What a Nanobody Needs to Hold an AsnC-Family Regulator

What does a binder do with an aspartate that sits on a helix with greasy residues nearby? That acidic residue is the most distinctive feature of this site on the target, a transcriptional regulator of the AsnC family from Limimaricola, shown here as a sequence that may be only one domain of it. A loop glutamate adds a second negative charge. The binder is a nanobody, a single antibody domain that reaches its target mainly through three loops, CDR1 to CDR3. No experimental measurements are used: the structures and the binding effects alike are computational predictions, and whether any design really binds is unknown.

Target sequence: MSLPLFVQIRCKPGTTYKVADAIALKEIHSELYSTSGAFDLMVKIYVPEGEDIGMYLNEHLMGIEGIERTLTTQTFRVF
Starting nanobody: QVQLVESGGGLVQAGGSLKVSCAASGRSSSNLPMAWFRQAPGKEREFVSGINTYGFAHYADSVKGRFTISRDNTKNTVSLQMDSLKPEDTAVYYCAALRRGRLLRTKPSRYDYWGQGTQVTVSS

Numbers run sequentially along each chain. The helix aspartate is target Asp21, and the loop glutamate is target Glu27. In the starting model, binder Asn52 and His58 in CDR2 hydrogen-bond to Asp21, while Tyr54 lies against target Tyr17 and Phe56 against target Lys18. In CDR3, Leu103 and Leu104 cover greasy ground, and Arg105, Thr106 and Lys107 gather around Glu27. Framework residue Phe47 rests on target Leu25. This design is the first baseline.

1. Can CDR2 and CDR3 change together? The variant is Phe56→Asp/Leu103→Ile/Leu104→Thr. Phe56 covers Lys18; Leu103 touches target Ala20, Ala24 and Leu32; Leu104 lies on Asp21 and Leu25, and its backbone hydrogen-bonds to Asp21. Prediction: the variant is predicted to bind far worse, and the baseline stays. The model gives no reliable placement for the new side chains. One possible reason is that threonine is smaller and more polar than the leucine it replaces beside Leu25.

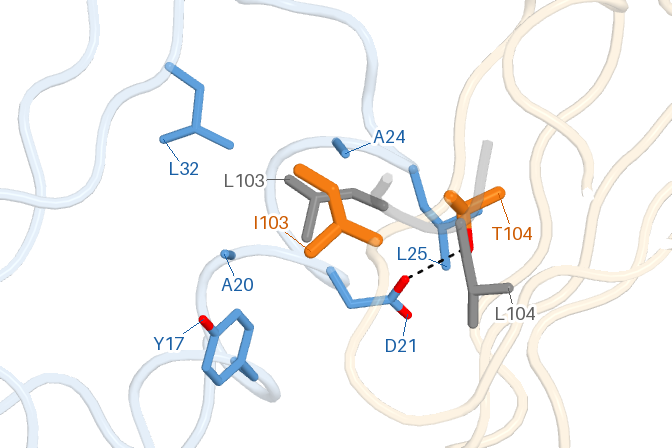
Leu103→Ile and Leu104→Thr near target Ala20, Asp21, Ala24 and Leu25, with the old side chains gray, the new ones orange and the target's residues blue. Each close-up shows one of several predicted models, with close polar atoms joined by dashes; only those that persist from model to model count as bonds in the text.

2. What if one positive charge replaces another? The variant is Ala57→Thr/Lys107→Arg/Asp112→Ala. Lys107 lies against Glu27 and hydrogen-bonds to it through its backbone; Ala57 and Asp112 have no steady contact with the target. Prediction: a large predicted loss, so the baseline is kept. No contacts can be read with confidence. Arginine preserves the positive charge, so a lost charge at 107 cannot be the reason, and the contacts leave the result unexplained.

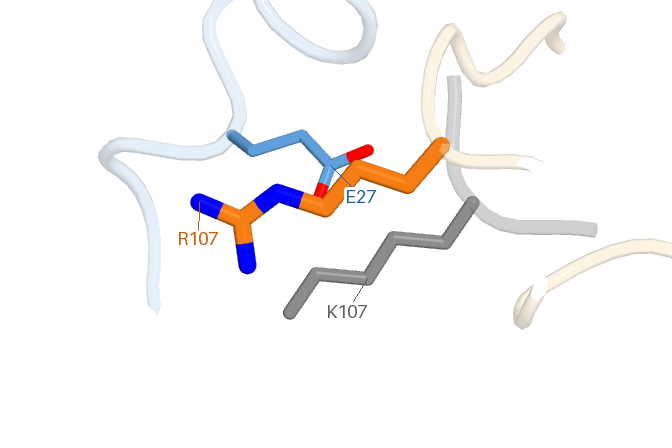
Lys107→Arg beside target Glu27.

3. How does the site respond to a rigid residue in CDR2 and an acid in CDR3? The variant is Phe56→Pro/Leu104→Glu/Arg110→Lys. Phe56 covers Lys18, Leu104 sits on Asp21 and Leu25, and Arg110, also in CDR3, makes only slight contact with Glu27. Prediction: this variant comes out far behind in the prediction, and the baseline stands. Its interface is not modelled with confidence. Glu104 may be repelled by Asp21, since both are negative, though the other two mutations could contribute.

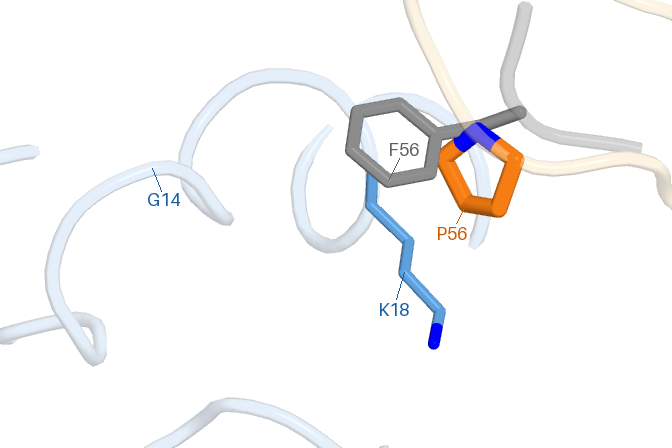
Phe56→Pro near target Gly14 and Lys18, with the variant laid onto the baseline's pose.

4. What does one hydroxyl group matter, removed here and added there? The variant is Tyr54→Phe/Phe56→Tyr/Lys107→Arg. Tyr54 rests on Tyr17, Phe56 on Lys18, and Lys107 on Glu27. Prediction: binding is predicted to be about the same, and the baseline does not change. Phe54 keeps Tyr17. Tyr56 keeps Lys18, and its side chain adds a hydrogen bond to the backbone of target Gly14. Arg107 keeps its contacts and adds a salt bridge with Glu27. Aromatic rings and positive charge are preserved, which may be why so little shifts.

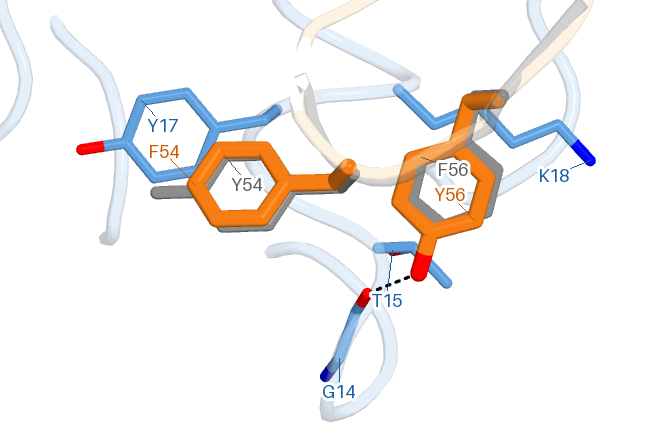
Tyr54→Phe and Phe56→Tyr near target Gly14, Tyr17 and Lys18.

5. Does Asp21 need a polar partner? The variant is Asn52→Val/Phe56→Leu/Arg105→His. Asn52 hydrogen-bonds to Asp21, Phe56 covers Lys18, and Arg105 lies on Ala24 and forms a salt bridge with Glu27. Prediction: the variant is predicted to impair binding severely, leaving the baseline in place. The new contacts are too uncertain to describe. A valine side chain cannot hydrogen-bond to Asp21, which may matter, but the three mutations are not separated.

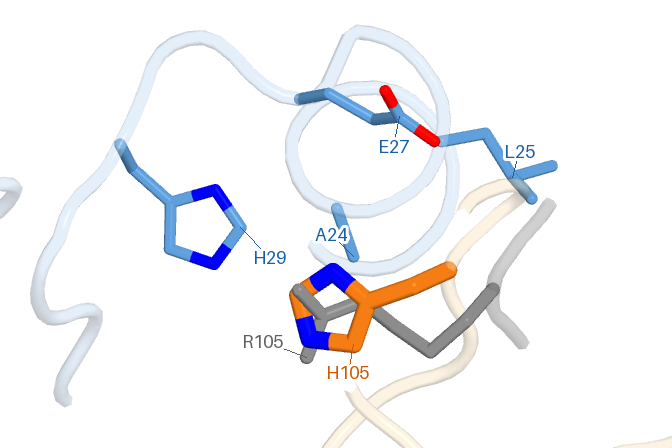
Arg105→His near target Ala24, Leu25, Glu27 and His29.

6. What if the same valine comes with a different pair in CDR2? The variant is Asn52→Val/Tyr54→Phe/Phe56→Asp. The old residues touch Asp21, Tyr17 and Lys18 in turn. Prediction: again a large predicted loss, with no change of baseline and no dependable view of the new contacts. Phe54 is tolerated in variant 4, so it is unlikely to be the whole cause. The lost hydrogen-bonding side chain at 52 remains a plausible one.

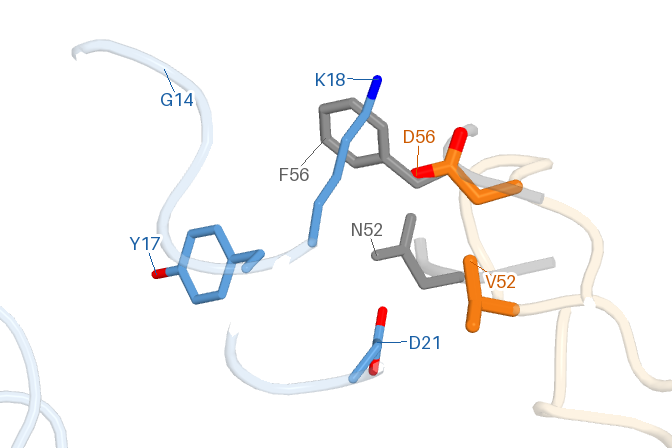
Asn52→Val and Phe56→Asp near target Gly14, Tyr17, Lys18 and Asp21.

7. Is there room for larger rings? The variant is Tyr54→Trp/Leu103→Met/Leu104→Tyr. Tyr54 meets Tyr17; Leu103 meets Ala20, Ala24 and Leu32; Leu104 meets Asp21 and Leu25. Prediction: the variant is predicted to bind much worse, and the baseline holds. The model cannot place the altered side chains convincingly. Tryptophan and tyrosine are bulkier than what they replace, so crowding is a reasonable suspicion, though not an isolated one.

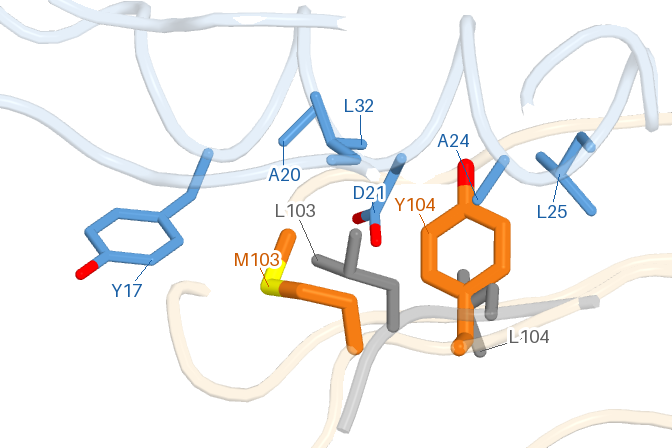
Leu103→Met and Leu104→Tyr near target Ala20, Asp21, Ala24 and Leu25, with the variant laid onto the baseline's pose.

8. What happens when the charges facing Glu27 change? The variant is His58→Asn/Arg105→Glu/Lys107→Leu. His58 hydrogen-bonds to Asp21 and also lies on Leu25; Arg105 and Lys107 both contact Glu27. Prediction: it comes out far behind in the prediction, and the baseline remains. No trustworthy contacts emerge. Glu105 puts a negative charge where a positive one paired with Glu27, so repulsion may contribute.

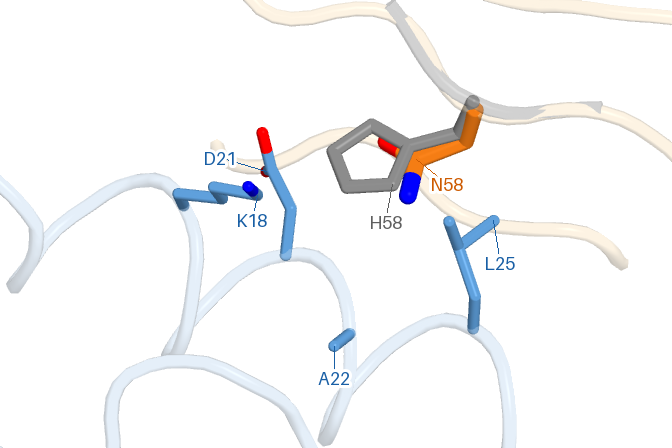
His58→Asn near target Lys18, Asp21, Ala22 and Leu25, with the variant laid onto the baseline's pose.

9. Can CDR2 give up both aromatic rings while CDR3 gains an acid? The variant is Tyr54→Asn/Phe56→Leu/Arg110→Glu. Tyr54 touches Tyr17, Phe56 touches Lys18, and Arg110 only grazes Glu27. Prediction: a large predicted loss; the baseline is retained. The binding arrangement is left unresolved. Glu110 may be repelled by nearby Glu27, but the effect cannot be assigned to one mutation.

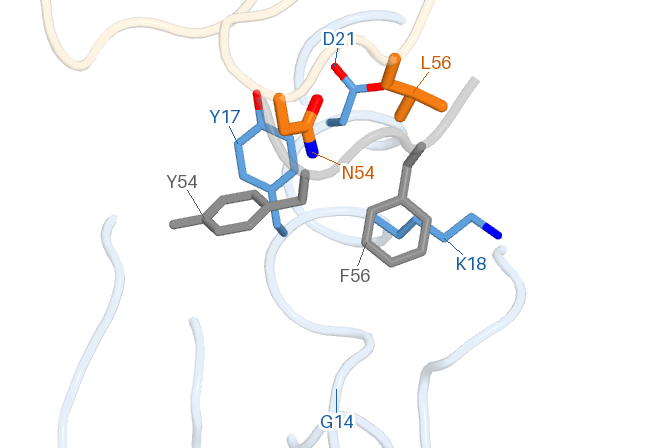
Tyr54→Asn and Phe56→Leu near target Gly14, Tyr17, Lys18 and Asp21.

10. Could histidines serve in CDR3? The variant is Tyr54→Asp/Leu104→His/Thr106→His. Tyr54 rests on Tyr17, Leu104 on Asp21 and Leu25, and Thr106 on Leu25, with hydrogen bonds to Glu27 from both its backbone and its side chain. Prediction: binding is predicted to be much worse, and the baseline carries on. The new contacts cannot be read. His104 is more polar than leucine, perhaps a poorer match for Leu25.

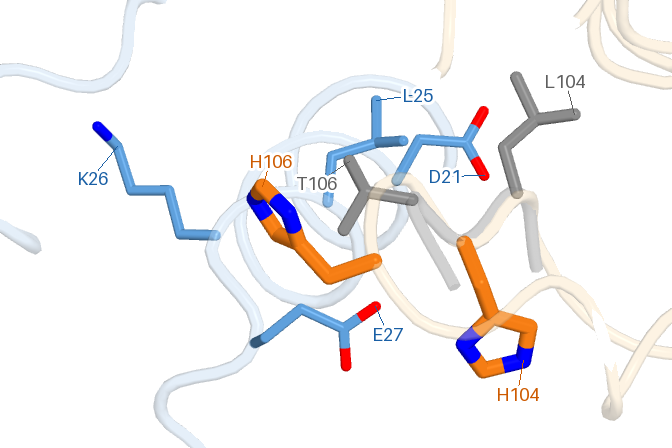
Leu104→His and Thr106→His near target Asp21, Leu25 and Glu27, with the variant laid onto the baseline's pose.

11. Will smaller or similar polar residues do? The variant is Asn52→Ser/Arg105→His/Arg110→Lys. Asn52 hydrogen-bonds to Asp21, Arg105 pairs with Glu27 and covers Ala24, and Arg110 makes slight contact with Glu27. Prediction: a clear predicted loss, and the baseline stays. The pose is not dependable. Serine can hydrogen-bond but is shorter than asparagine, so it may not reach Asp21 as well.

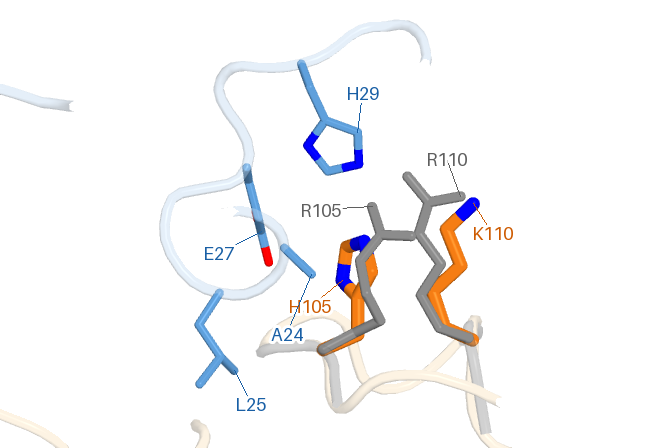
Arg105→His and Arg110→Lys near target Ala24, Glu27 and His29.

12. What follows from an acid at 104 and a trimmed neighbor? The variant is Tyr54→Phe/Leu104→Asp/Arg105→Ala. Tyr54 meets Tyr17, Leu104 meets Asp21 and Leu25, and Arg105 meets Ala24 and Glu27. Prediction: the variant is predicted to impair binding strongly, so the baseline is unchanged. Its contacts stay unclear. Asp104 would bring a negative charge close to Asp21, a likely source of repulsion, though Ala105 may share the blame.

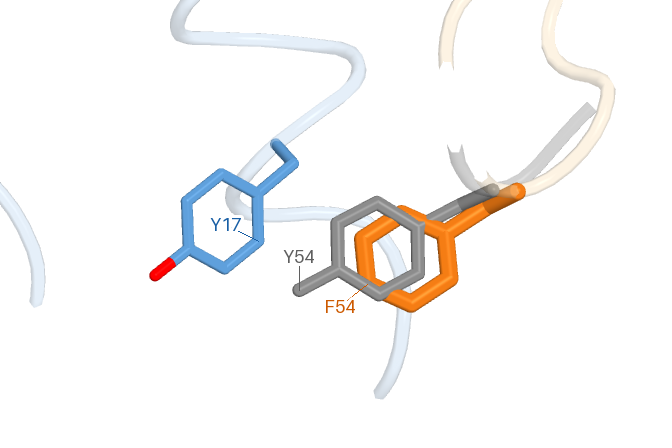
Tyr54→Phe beside target Tyr17, with the variant laid onto the baseline's pose.

13. Is the ring at 54 indispensable? The variant is Tyr54→Ala/Phe56→Tyr/Thr106→Ile. Tyr54 covers Tyr17, Phe56 covers Lys18, and Thr106 touches Leu25 and hydrogen-bonds to Glu27. Prediction: neither gain nor loss of note is predicted, and the baseline stays. Ala54 has no steady contact. Tyr56 keeps Lys18 and hydrogen-bonds to the Gly14 backbone. Ile106 still touches Leu25 and Glu27 but loses the hydrogen bonds; Asn52 no longer lies against Asp21, and Lys107 loses its backbone bond to Glu27. The polar contact from Tyr56 may offset some of these losses.

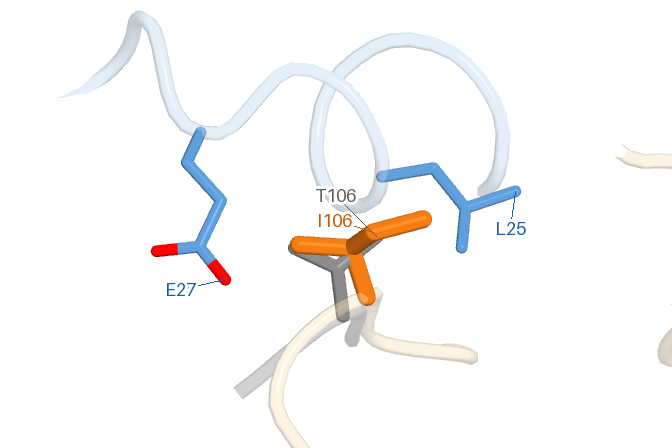
Thr106→Ile near target Leu25 and Glu27.

14. Can CDR3 go greasier? The variant is Leu104→Phe/Arg105→Leu. Leu104 lies on Asp21 and Leu25; Arg105 lies on Ala24 and pairs with Glu27. Prediction: the variant is predicted to bind far worse, and the baseline is kept. No firm placement is obtained. Leu105 has no charge to offer Glu27, which may hurt, but the bulkier Phe104 is an equal suspect.

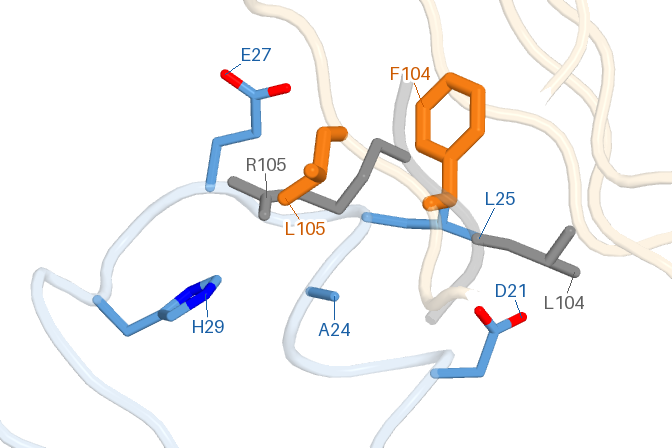
Leu104→Phe and Arg105→Leu near target Asp21, Ala24, Leu25 and Glu27.

15. How much volume fits at 103? The variant is His58→Asn/Leu103→Trp/Thr106→Asn. His58 contacts Asp21 and Leu25; Leu103 contacts Ala20, Ala24 and Leu32; Thr106 contacts Leu25 and Glu27. Prediction: a large predicted loss, with the baseline intact. The model offers no confident contacts. Tryptophan is much larger than leucine and may crowd the small alanines.

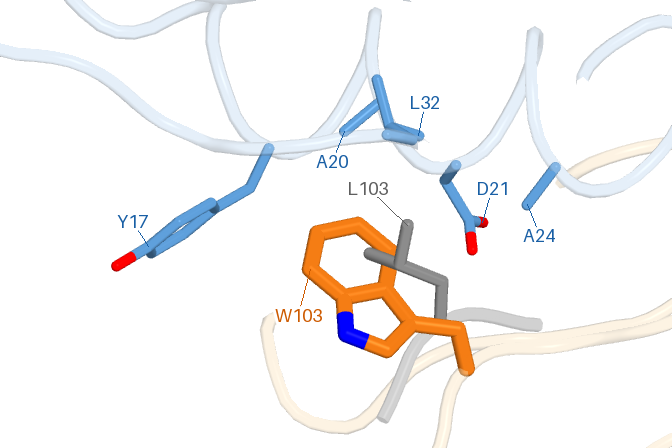
Leu103→Trp near target Ala20, Asp21, Ala24 and Leu32.

16. Would an amide suit position 56? The variant is Tyr54→Phe/Phe56→Gln. Tyr54 rests on Tyr17 and Phe56 on Lys18. Prediction: the variant is predicted to improve binding, and both mutations enter the new baseline. Phe54 keeps Tyr17. Gln56 still covers Lys18, and its side chain hydrogen-bonds to the backbones of Gly14 and Lys18. His58 gains target Ala22, while Asn52 no longer lies against Asp21. Glutamine's polar side chain can make hydrogen bonds that phenylalanine's cannot, a likely help, though the pair is not separated.

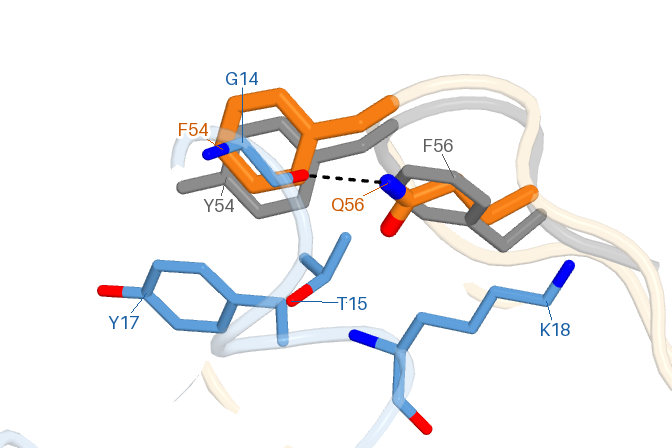
Tyr54→Phe and Phe56→Gln near target Gly14, Tyr17 and Lys18.

17. Can proline replace a residue that hydrogen-bonds to Glu27? The variant is Thr53→Val/Arg99→Gly/Thr106→Pro. Thr106 touches Leu25 and hydrogen-bonds to Glu27; Thr53 in CDR2 and Arg99 in CDR3 have no steady contact. Prediction: it comes out ahead in the prediction, and all three mutations join the baseline. Pro106 keeps Leu25 and Glu27 but loses the hydrogen bonds, while Lys107 gains a salt bridge with Glu27. That pairing of opposite charges may compensate, though no single mutation can claim the gain.

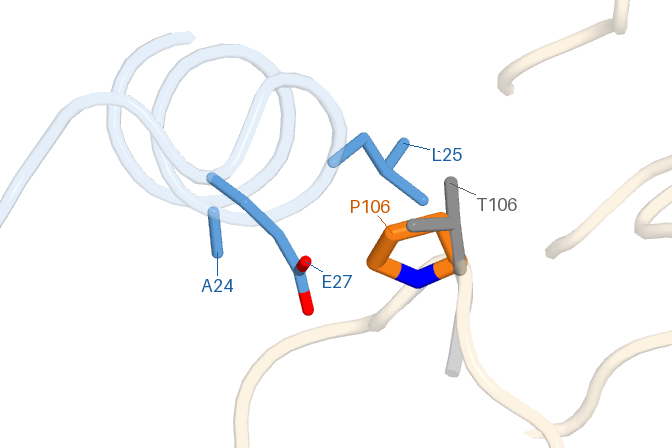
Thr106→Pro near target Ala24, Leu25 and Glu27.

18. Do residues at the edge of the interface matter? The variant is Ser28→Thr/Arg110→Leu/Asp112→Ala. Ser28 in CDR1 and Asp112 in CDR3 have no steady contact, and Arg110 only brushes Glu27. Prediction: a further predicted gain, and all three mutations are carried forward. None of the new residues holds a steady contact with the target, so the contacts do not explain the improvement.

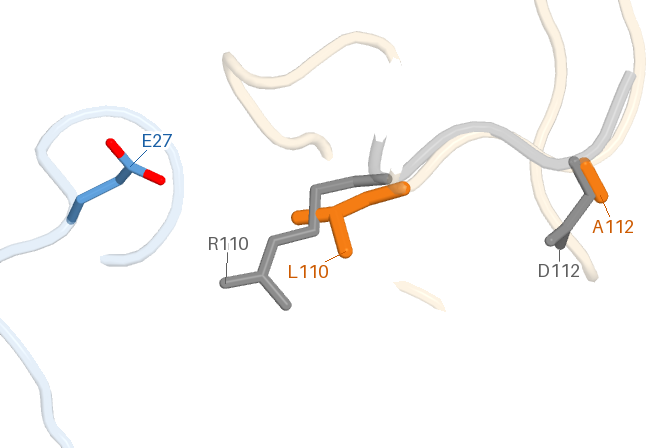
Arg110→Leu and Asp112→Ala near target Glu27.

The best design is the baseline left by variant 18, predicted to bind far better than the start. It combines Ser28→Thr, Thr53→Val, Tyr54→Phe, Phe56→Gln, Arg99→Gly, Thr106→Pro, Arg110→Leu and Asp112→Ala.

Final nanobody: QVQLVESGGGLVQAGGSLKVSCAASGRTSSNLPMAWFRQAPGKEREFVSGINVFGQAHYADSVKGRFTISRDNTKNTVSLQMDSLKPEDTAVYYCAALGRGRLLRPKPSLYAYWGQGTQVTVSS

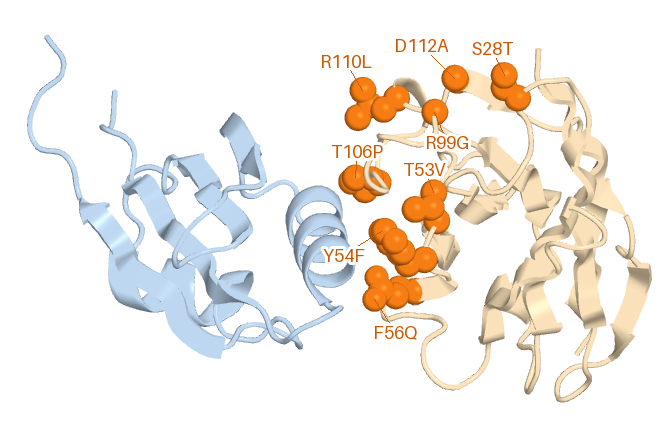
The whole final complex, with the target pale blue, the binder pale orange and the side chains that differ from the start shown as orange spheres.

What does this target want from a binder? The predictions favor greasy residues at 103 and 104, resting on Ala20, Ala24 and Leu25. Every replacement tried there, whether polar, acidic or bulkier, falls in a losing variant, but always alongside other mutations. Phe47, never varied, also covers Leu25. Asn52 and His58 are best kept near Asp21, with the same caution about combined mutations.

At 56, a side chain that covers Lys18 and hydrogen-bonds to nearby backbone is favored: glutamine appears in a winning variant, and tyrosine is tolerated twice. Aspartate, proline and leucine appear only in losing ones. At 54, phenylalanine keeps Tyr17, yet alanine is tolerated once, so that contact looks helpful rather than essential.

Around Glu27, positive charge at 107 is a sensible choice. Arg105 is also worth keeping, though in the final model it touches Ala24 and no longer pairs with Glu27. Proline at 106 works in its combination. Acids facing Asp21 or Glu27 are best avoided, as are bulky swaps at 103 and 104. Changes away from the main contacts can still accompany predicted gains, even when the contacts cannot say why.